# Designing a nanobody against an M15 family peptidase

A loop tryptophan is the most distinctive residue of this site on an M15 family peptidase from Gammaproteobacteria. The site also includes a helical stretch bearing valines, alanines and acidic residues. All structures here are computed, and each change in binding is a model's assessment of the interface rather than a measurement.

Target sequence: MPKFSPTSLERLATCHEDLQVLFSEIIKDCDCSILIGHRNQQDQDVAYVAGKSTLLFPHSKHNRLPAFAVDVAPYPIKWEEYNQFYYLGGLVVGTAIKLFKEGRMKHRLRWGGDWNRNHQVSDQTFNDLVHFELVEGDDG

Starting nanobody (VHH): QVQLVETGGGLVQPGGSLRLSCTASGFDDDVQYMTWYRQAPGKQRELVAVISRIGGKTNYTDSVRGRFTISRDNTKNMVYLQMNSLKPEDTAVYYCNVYSSDSWGQGTQVTVSS

Predicted starting complex, target first:
């Protein structure tokens, strides 16, 4: 049974409780690495310049304390093996739906592979497959 | 712990070129970006250039776009900054870093003066 590294646990601890509950379930069956939770201004500036984010600090869900977003990759990380990122994305989304229905998460989840949350990856521009965020309000 | 060693700085005339090198160690394979920053006297440290670990995509702040090129060696933990058409306002201590690191090297001084 996979376990998070100390580094991944530290990063996950910066995130909202819902994200902690979610990825504590995911790691039981799917090995993954927490790449970043909370993103400070220095990190957000890099993400903006790199084109990963269209937002300046403090407007990203990663910038909140606790963070309402987390970046996660399948382990071992093979950045060119896109199918593994889609597999993880599907598993995470499916688990989040179940946890929300069971009342174990208070927020719904949005994944960077399915921004409009229609469960169709083919209608998205290929973008930010590592990104998962909590949805607030009715727009979720 | 992340360790960063910058080299290649020096004194150069306006319009000249320099190539900076950075050895970065002590970071995990999950690091997404490598960066160059600079800090002029009396100024805050500012981001200059970013390179993605995957695909080698690059981007720059407007003040250096078209003059500076960030690159990396995939087989070594090395990142480079090629600086062309240098101007006096490029005078600064240059630092490399990796994404999410709060560790810094000593930097390398670049001075552009006639």
């Amino acid at each position: 049974m996979p376990k998070f590294s100390p580094t991944s646990l530290e990063r996950l601890a910066t995130c909202h409780e819902d994200l902690q509950v979610l990825f504590s379930e995911i790691i039981k069956d799917c090995d993954c690495s927490i790449l970043i939770g909370h993103r400070n201004q220095q990190d957000q500036d890099v993400a903006y310049v790199a084109g990963k984010s269209t937002l300046l600090f403090p407007h990203s869900k990663h910038n909140r304390l606790p963070a309402f977003a987390v970046d996660v990759a399948p382990y071992p990380i093979k950045w060119e093996e896109y199918n593994q990122f889609y597999y993880l994305g599907g598993l995470v989304v499916g688990t989040a739906i179940k946890l929300f229905k069971e009342g174990r998460m208070k927020h719904r989840l949005r994944w960077g592979g399915d921004w409009n949350r229609n469960h169709q990856v083919s209608d998205q521009t290929f973008n930010d497959l590592v990104h998962f965020e909590l949805v607030e309000g009715d727009d979720g | 712990q992340v360790q960063l060693v910058e080299t290649g700085g020096g004194l150069v005339q306006p319009g000249g070129s320099l190539r900076l090198s950075c050895t970065a160690s002590g970071f995990d394979d999950d690091v997404q970006y490598m960066t160059w920053y600079r800090q002029a006297p009396g100024k805050q440290r500012e981001l200059v250039a970013v390179i993605s670990r995957i695909g080698g995509k690059t981007n720059y702040t407007d003040s250096v776009r078209g003059r500076f090129t960030i690159s990396r060696d995939n087989t070594k933990n090395m990142v480079y900054l090629q600086m062309n058409s240098l101007k006096p306002e490029d005078t600064a201590v240059y630092y490399c870093n990796v994404y999410s690191s709060d560790s810094w090297g000593q930097g390398t001084q670049v001075t552009v003066s006639s």

Numbering is sequential along each chain, with no antibody scheme, and residues belong to the nanobody unless marked as the target's. Each mutant is made from the working design, the best so far, and compared with it.

Mutant 1. The substitutions are D to G at position 28 and Q to M at 32 in CDR1, and Y to E at 99 in CDR3. D28 grazes target T7, Q32 rests on target W79, and Y99 lies against target I36, D43 and V46 while hydrogen-bonding to target R39. The predicted outcome is a large loss of binding. No reliable pose emerges, possibly because glutamate removes a ring and brings negative charge near target D43.

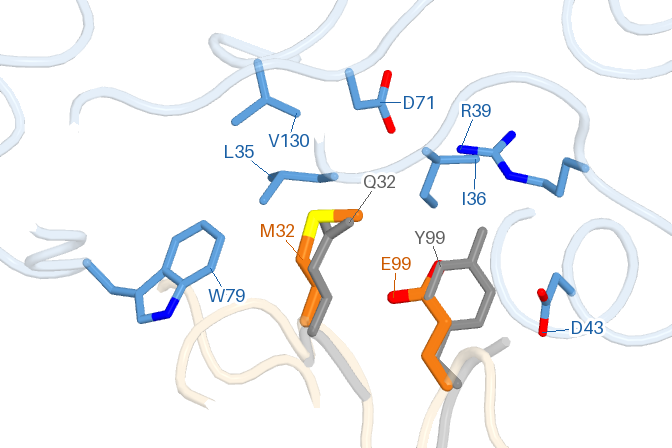
Y to E at 99 and Q to M at 32 near target I36, R39, D43 and W79, with old side chains gray, new ones orange and target residues blue. The close-ups each come from a single predicted structure, whose polar contacts are dashed; the text follows the consensus of the predictions, so the two can differ.

Mutant 2. D to G at position 28 alone removes the side chain that grazes target T7. Under this substitution, modelled binding is better, and G28 joins the working design. Glycine makes no lasting contact, but framework Y37 and W104 now meet target Q42, while D30 leaves target L35. A more flexible CDR1 may let the nanobody settle differently.

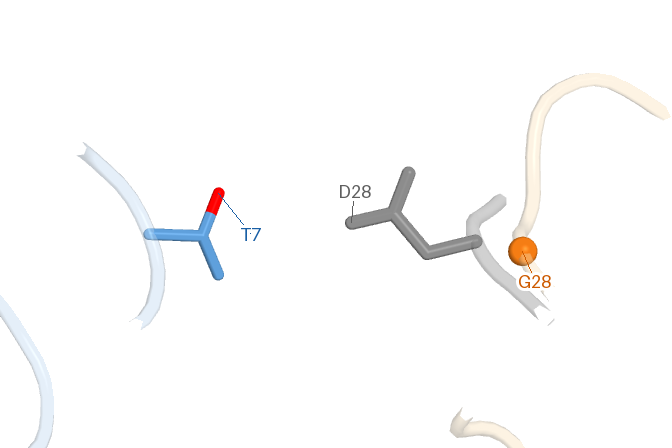
D to G at 28 beside target T7.

Mutant 3. This combines D to S at position 29, I to R at 54 in CDR2, and S to G at 100. The backbones of D29 and S100 hydrogen-bond to target W79 and D43 respectively, and I54 leans on target W79. Predicted affinity is lower. Both backbone bonds survive and R54 gains a salt bridge to target E80, so the contacts do not explain the decline.

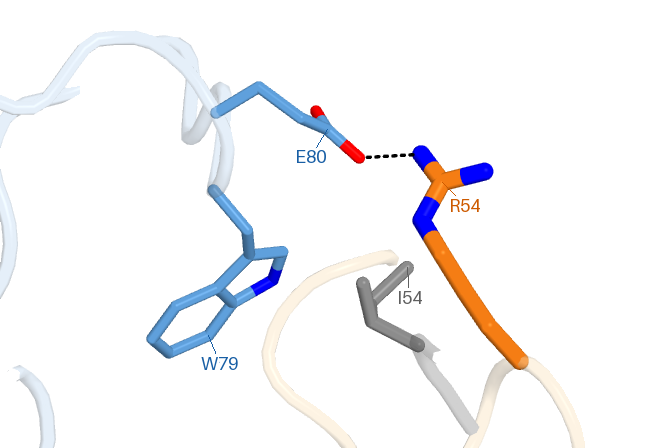
I to R at 54 with target W79 and E80.

Mutant 4. The changes are D to E at position 29, Q to H at 32 and Y to R at 99. D29 and Q32 engage target W79, and Y99 engages target I36, R39, D43 and V46. The computed result is a heavy loss, with no dependable pose. Arginine beside target R39 may be repelled, though its effect is not isolated.

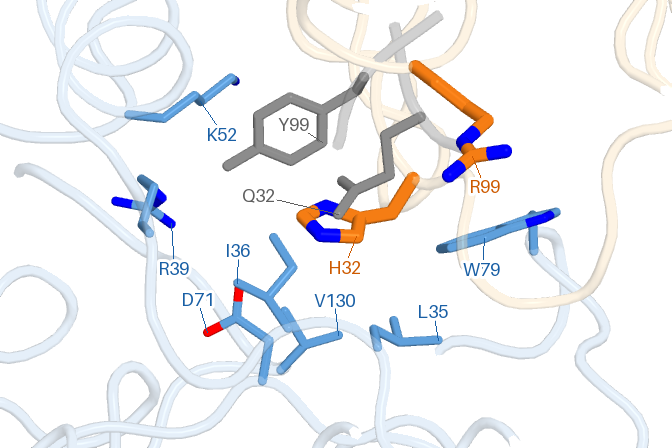
Q to H at 32 and Y to R at 99 among target I36, R39, K52 and W79.

Mutant 5. D to N at position 102 neutralizes a CDR3 residue that only brushes target N40. Predicted binding is essentially unaffected, and the working design stays as it is. N102 has no steady partner, and W104 loses touch with target Q42. Charge at this edge seems to matter little.

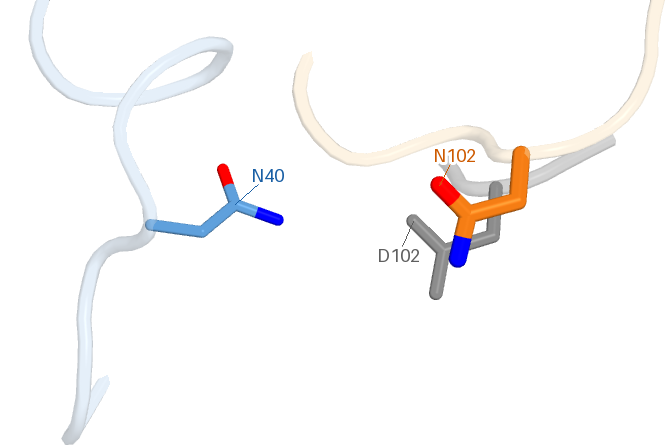
D to N at 102 beside target N40.

Mutant 6. I to R at position 54 and S to G at 100 come with D to N at 102. The old residues touch target W79, D43 and, faintly, N40, in that order. Expected affinity is higher, and all three are carried forward. R54 lies against target E80 and forms a salt bridge with it, G100 keeps the backbone bond, R53 reaches target W79, and Y99 adds packing against target R39. Comparison with mutant 3 suggests that serine at 29 is costly there, or that N102 helps in this combination.

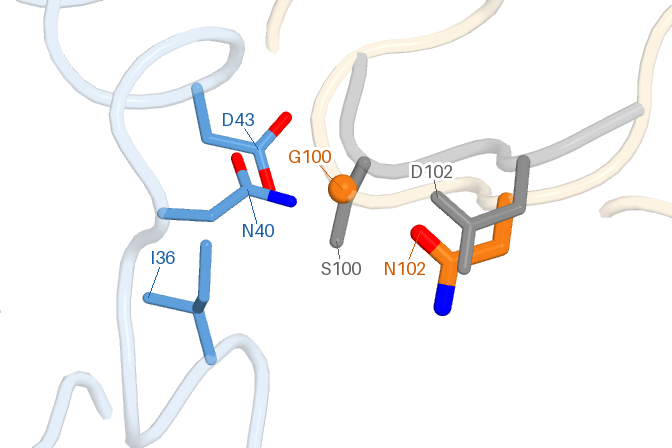
S to G at 100 and D to N at 102 with target I36, N40 and D43.

Mutant 7. The substitutions are N to V at position 59, N to T at 97 and N to Q at 102. N59 sits against target V49 and hydrogen-bonds to its backbone, while N97 and N102 skim target Q42 and N40. The prediction is a large loss, and the nanobody cannot be placed with confidence. Valine's inability to make that side-chain bond is one plausible cause.

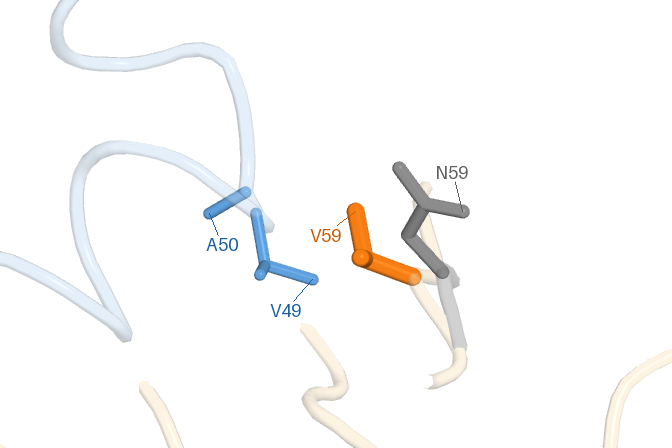
N to V at 59 near target V49 and A50, with the mutant overlaid on the working design's pose.

Mutant 8. N to D at position 59 alone alters the amide that bonds to the backbone of target V49. Under this change, computed binding is worse. D59 still touches target V49, but the hydrogen bond is gone. The likely partner is a backbone carbonyl, which needs a donor that aspartate lacks.

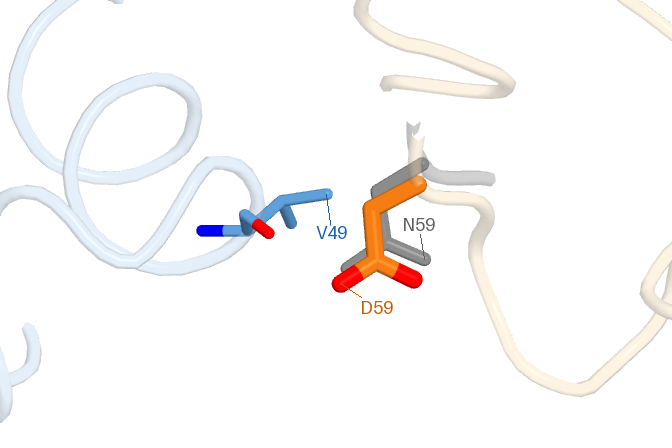
N to D at 59 beside target V49.

Mutant 9. This combines Q to W at position 32, Y to E at 33 and V to W at 50. Q32 contacts target W79, Y33 covers target V46, A50 and K52, and V50 meets target V46, V49 and A50. Modelled affinity is far lower, with no credible pose. The helix's small nonpolar side chains probably suit neither an added charge nor so much bulk.

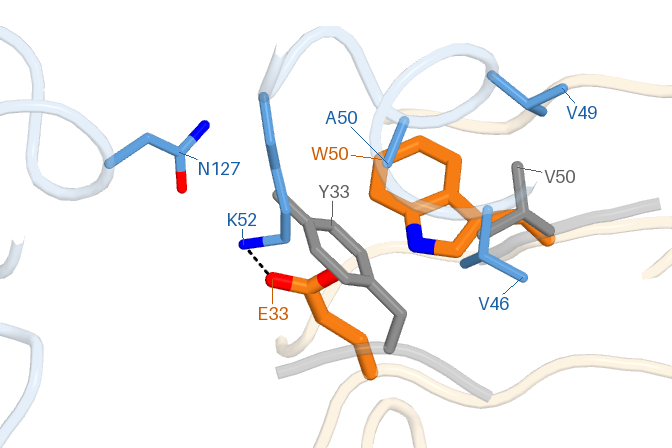
V to W at 50 and Y to E at 33 with target V46, V49, A50 and K52.

Mutant 10. Y to N at position 33 replaces the ring lying across target V46, A50 and K52. The predicted outcome is a severe loss, and no trustworthy complex forms. A short polar amide presumably cannot cover the valine, the alanine and the lysine's hydrocarbon stem.

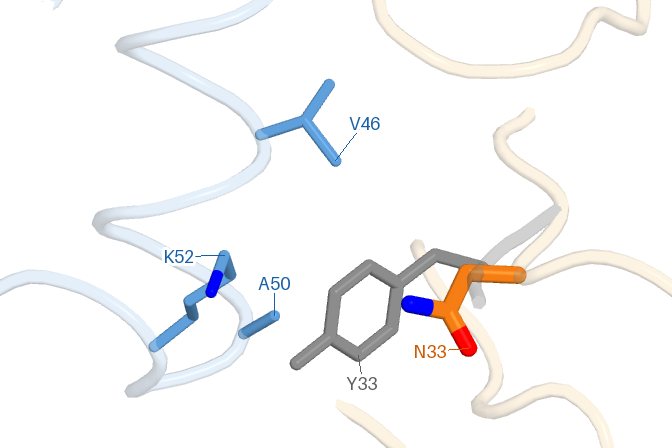
Y to N at 33 near target V46, A50 and K52, superposed on the working design's pose.

Mutant 11. The changes are D to G at position 29, Y to F at 33 and R to G at 53. D29 and R53 both engage target W79, and Y33 covers target V46, A50 and K52. Binding is predicted to be much worse. F33 keeps the ring's contacts, but neither glycine holds on to the target, and R54 loses its salt bridge to target E80. The glycines look the likelier cause, although the missing hydroxyl may contribute.

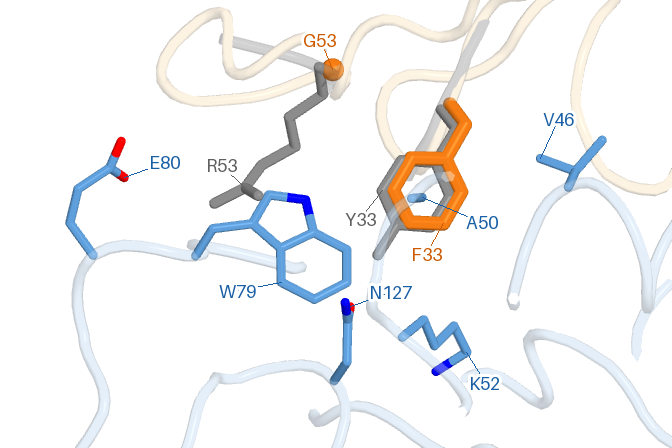
Y to F at 33 and R to G at 53 with target V46, A50, K52, W79 and E80.

Mutant 12. The substitutions are Q to M at position 32, M to E at 34 and Y to F at 99. Q32 touches target W79, M34 has no steady partner, and Y99 contacts target I36, R39, D43 and V46, with a hydrogen bond to that arginine. Predicted affinity is higher, and all three enter the working design. M32 spans target L35, K52, D71 and W79, while F99 gives up the hydrogen bond, keeps the packing and adds target A47. R54 trades its salt bridge for contact with target W79 and Y82, including a bond to the tryptophan's backbone. E34 makes no lasting contact, so broader packing is the likely benefit, but no single substitution can be credited.

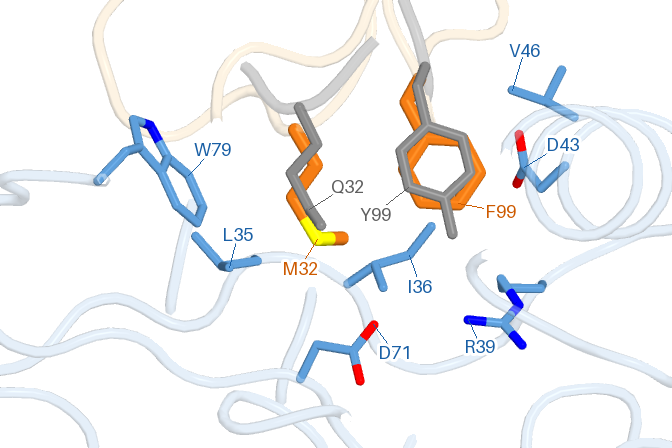
Y to F at 99 and Q to M at 32 among target L35, I36, R39, V46, D71 and W79.

Mutant 13. This combines M to H at position 32, V to Y at 50 and R to T at 54. M32 spans target L35, K52, D71 and W79, V50 meets target V49 and A50, and R54 lies along target W79, Y82 and F85. The computed outcome is a large loss. The nanobody adopts a different pose, with H32 on target L9, Y50 on target T14 and T54 unpartnered. The two new rings may not fit the original interface.

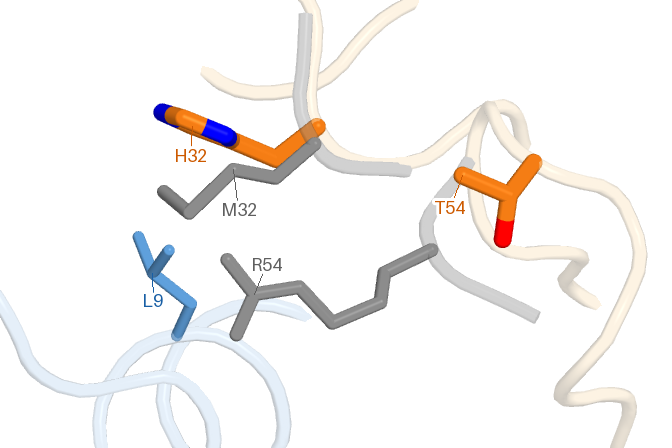
M to H at 32 and R to T at 54 with target L9, the working design overlaid on the mutant's pose.

Mutant 14. G to V at position 100 adds a branched side chain where the backbone bonds to target D43. Under it, modelled binding is far worse. V100 presses against target I36 and D43, but the backbone bond disappears. M32, R53 and R54 lose contact with target D71, W79 and F85 respectively, although R54 gains a hydrogen bond to target Y82. Valine probably keeps CDR3 from approaching closely and shifts the other loops.

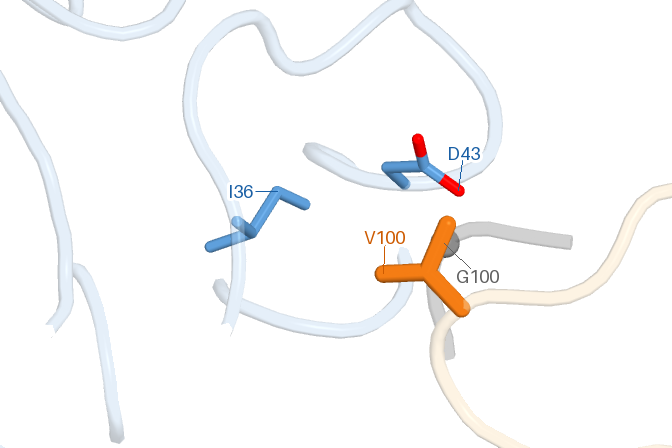
G to V at 100 with target I36 and D43.

Mutant 15. R to T at position 54 alone shortens the side chain that contacts target W79, Y82 and F85 and bonds to the tryptophan's backbone. Expected affinity is similar, and R54 stays. T54 only grazes target W79 and E80, R53 leaves target W79, and G55 loses a backbone bond to target E80. These contacts appear dispensable, which points to positions 32 or 50 in mutant 13.

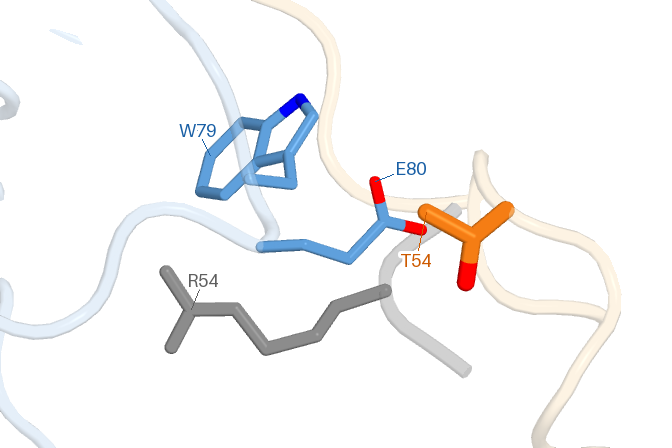
R to T at 54 near target W79 and E80, with the working design overlaid on the mutant's pose.

Mutant 16. Y to N at position 33, now alongside M32, E34 and F99, removes the ring from target V46, A50 and K52. The prediction is again a large loss without a reliable pose. The added packing elsewhere apparently cannot stand in for this ring.

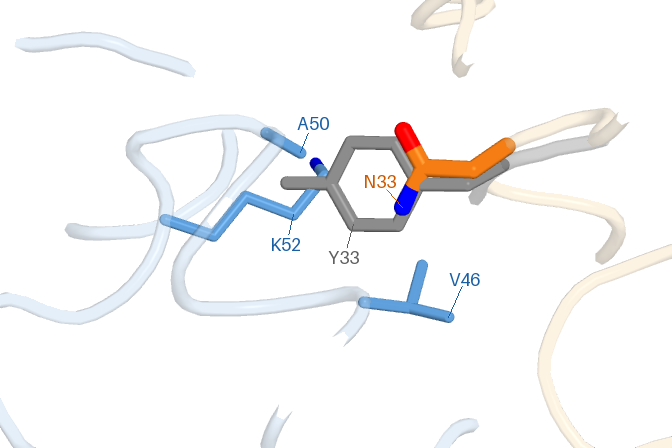
Y to N at 33 with target V46, A50 and K52.

Mutant 17. The changes are D to Y at position 29, Y to D at 33 and G to R at 100. The backbones of D29 and G100 bond to target W79 and D43, and Y33 covers the target helix. Computed binding is much worse, and the placement is uncertain. This fits the single substitutions at 33 and 100, where losing the ring or adding bulk is costly.

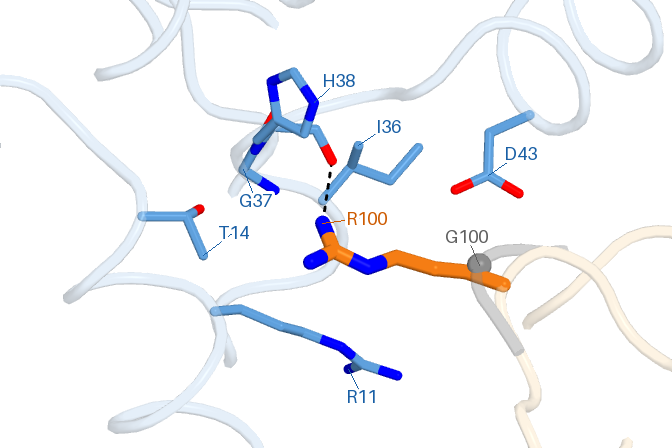
G to R at 100 with target I36, G37, H38 and D43.

Mutant 18. The substitutions are D to L at position 29, D to W at 30 and N to E at 102. D29 bonds through its backbone to target W79, D30 forms a salt bridge with target R11, and N102 brushes target N40. Predicted affinity is far lower, with no convincing pose. Losing the salt bridge is a plausible cause, but position 30 is never changed alone.

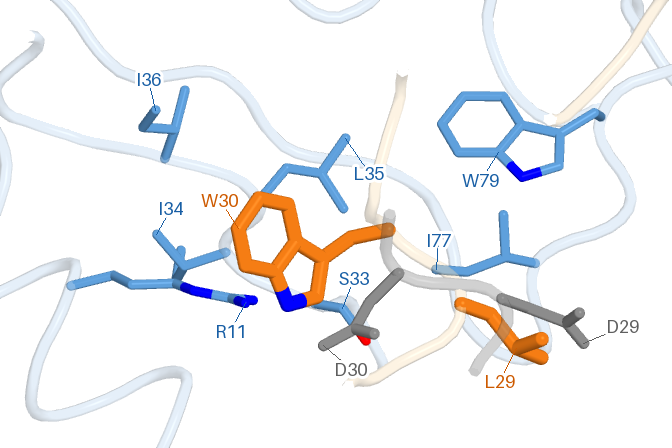
D to W at 30 and D to L at 29 near target R11, L35 and W79, superposed on the working design's pose.

The best design overall is mutant 12, which has a confidently modelled interface and is predicted to bind far better than the start. It carries G28 from mutant 2, R54, G100 and N102 from mutant 6, and its own M32, E34 and F99.

Final sequence: QVQLVETGGGLVQPGGSLRLSCTASGFGDDVMYETWYRQAPGKQRELVAVISRRGGKTNYTDSVRGRFTISRDNTKNMVYLQMNSLKPEDTAVYYCNVFGSNSWGQGTQVTVSS

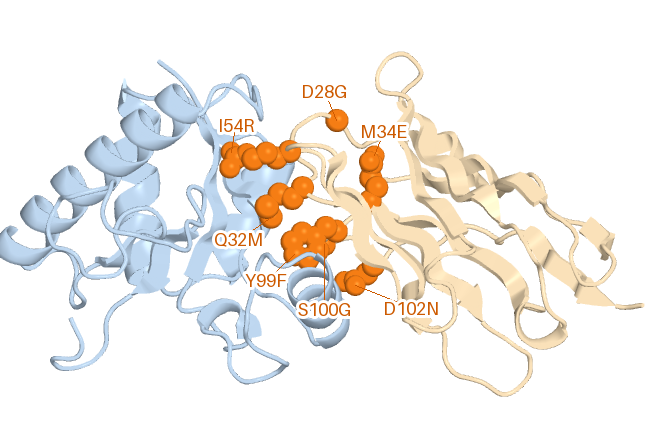
The final complex, with the target pale blue, the nanobody pale orange and side chains that differ from the start as orange spheres.

The predictions favor a binder that covers the target helix around V46, V49 and A50 with nonpolar side chains while also reaching target W79. Single substitutions give the firmest guidance: keep the aromatic ring at 33, a hydrogen-bond donor at 59 for the backbone of target V49, and a very small residue at 100 so that its backbone can reach target D43. Glycine is also preferred to aspartate at 28.

Combined substitutions suggest, less firmly, phenylalanine at 99, flexible methionine at 32, compact valine at 50, and aspartates at 29 and 30, the latter facing target R11. Positions 54 and 102 tolerate the single changes tried. The predictions argue against short polar residues at 33, aspartate at 59 and bulk at 100, and more tentatively against charge at 99 and large rings at 50.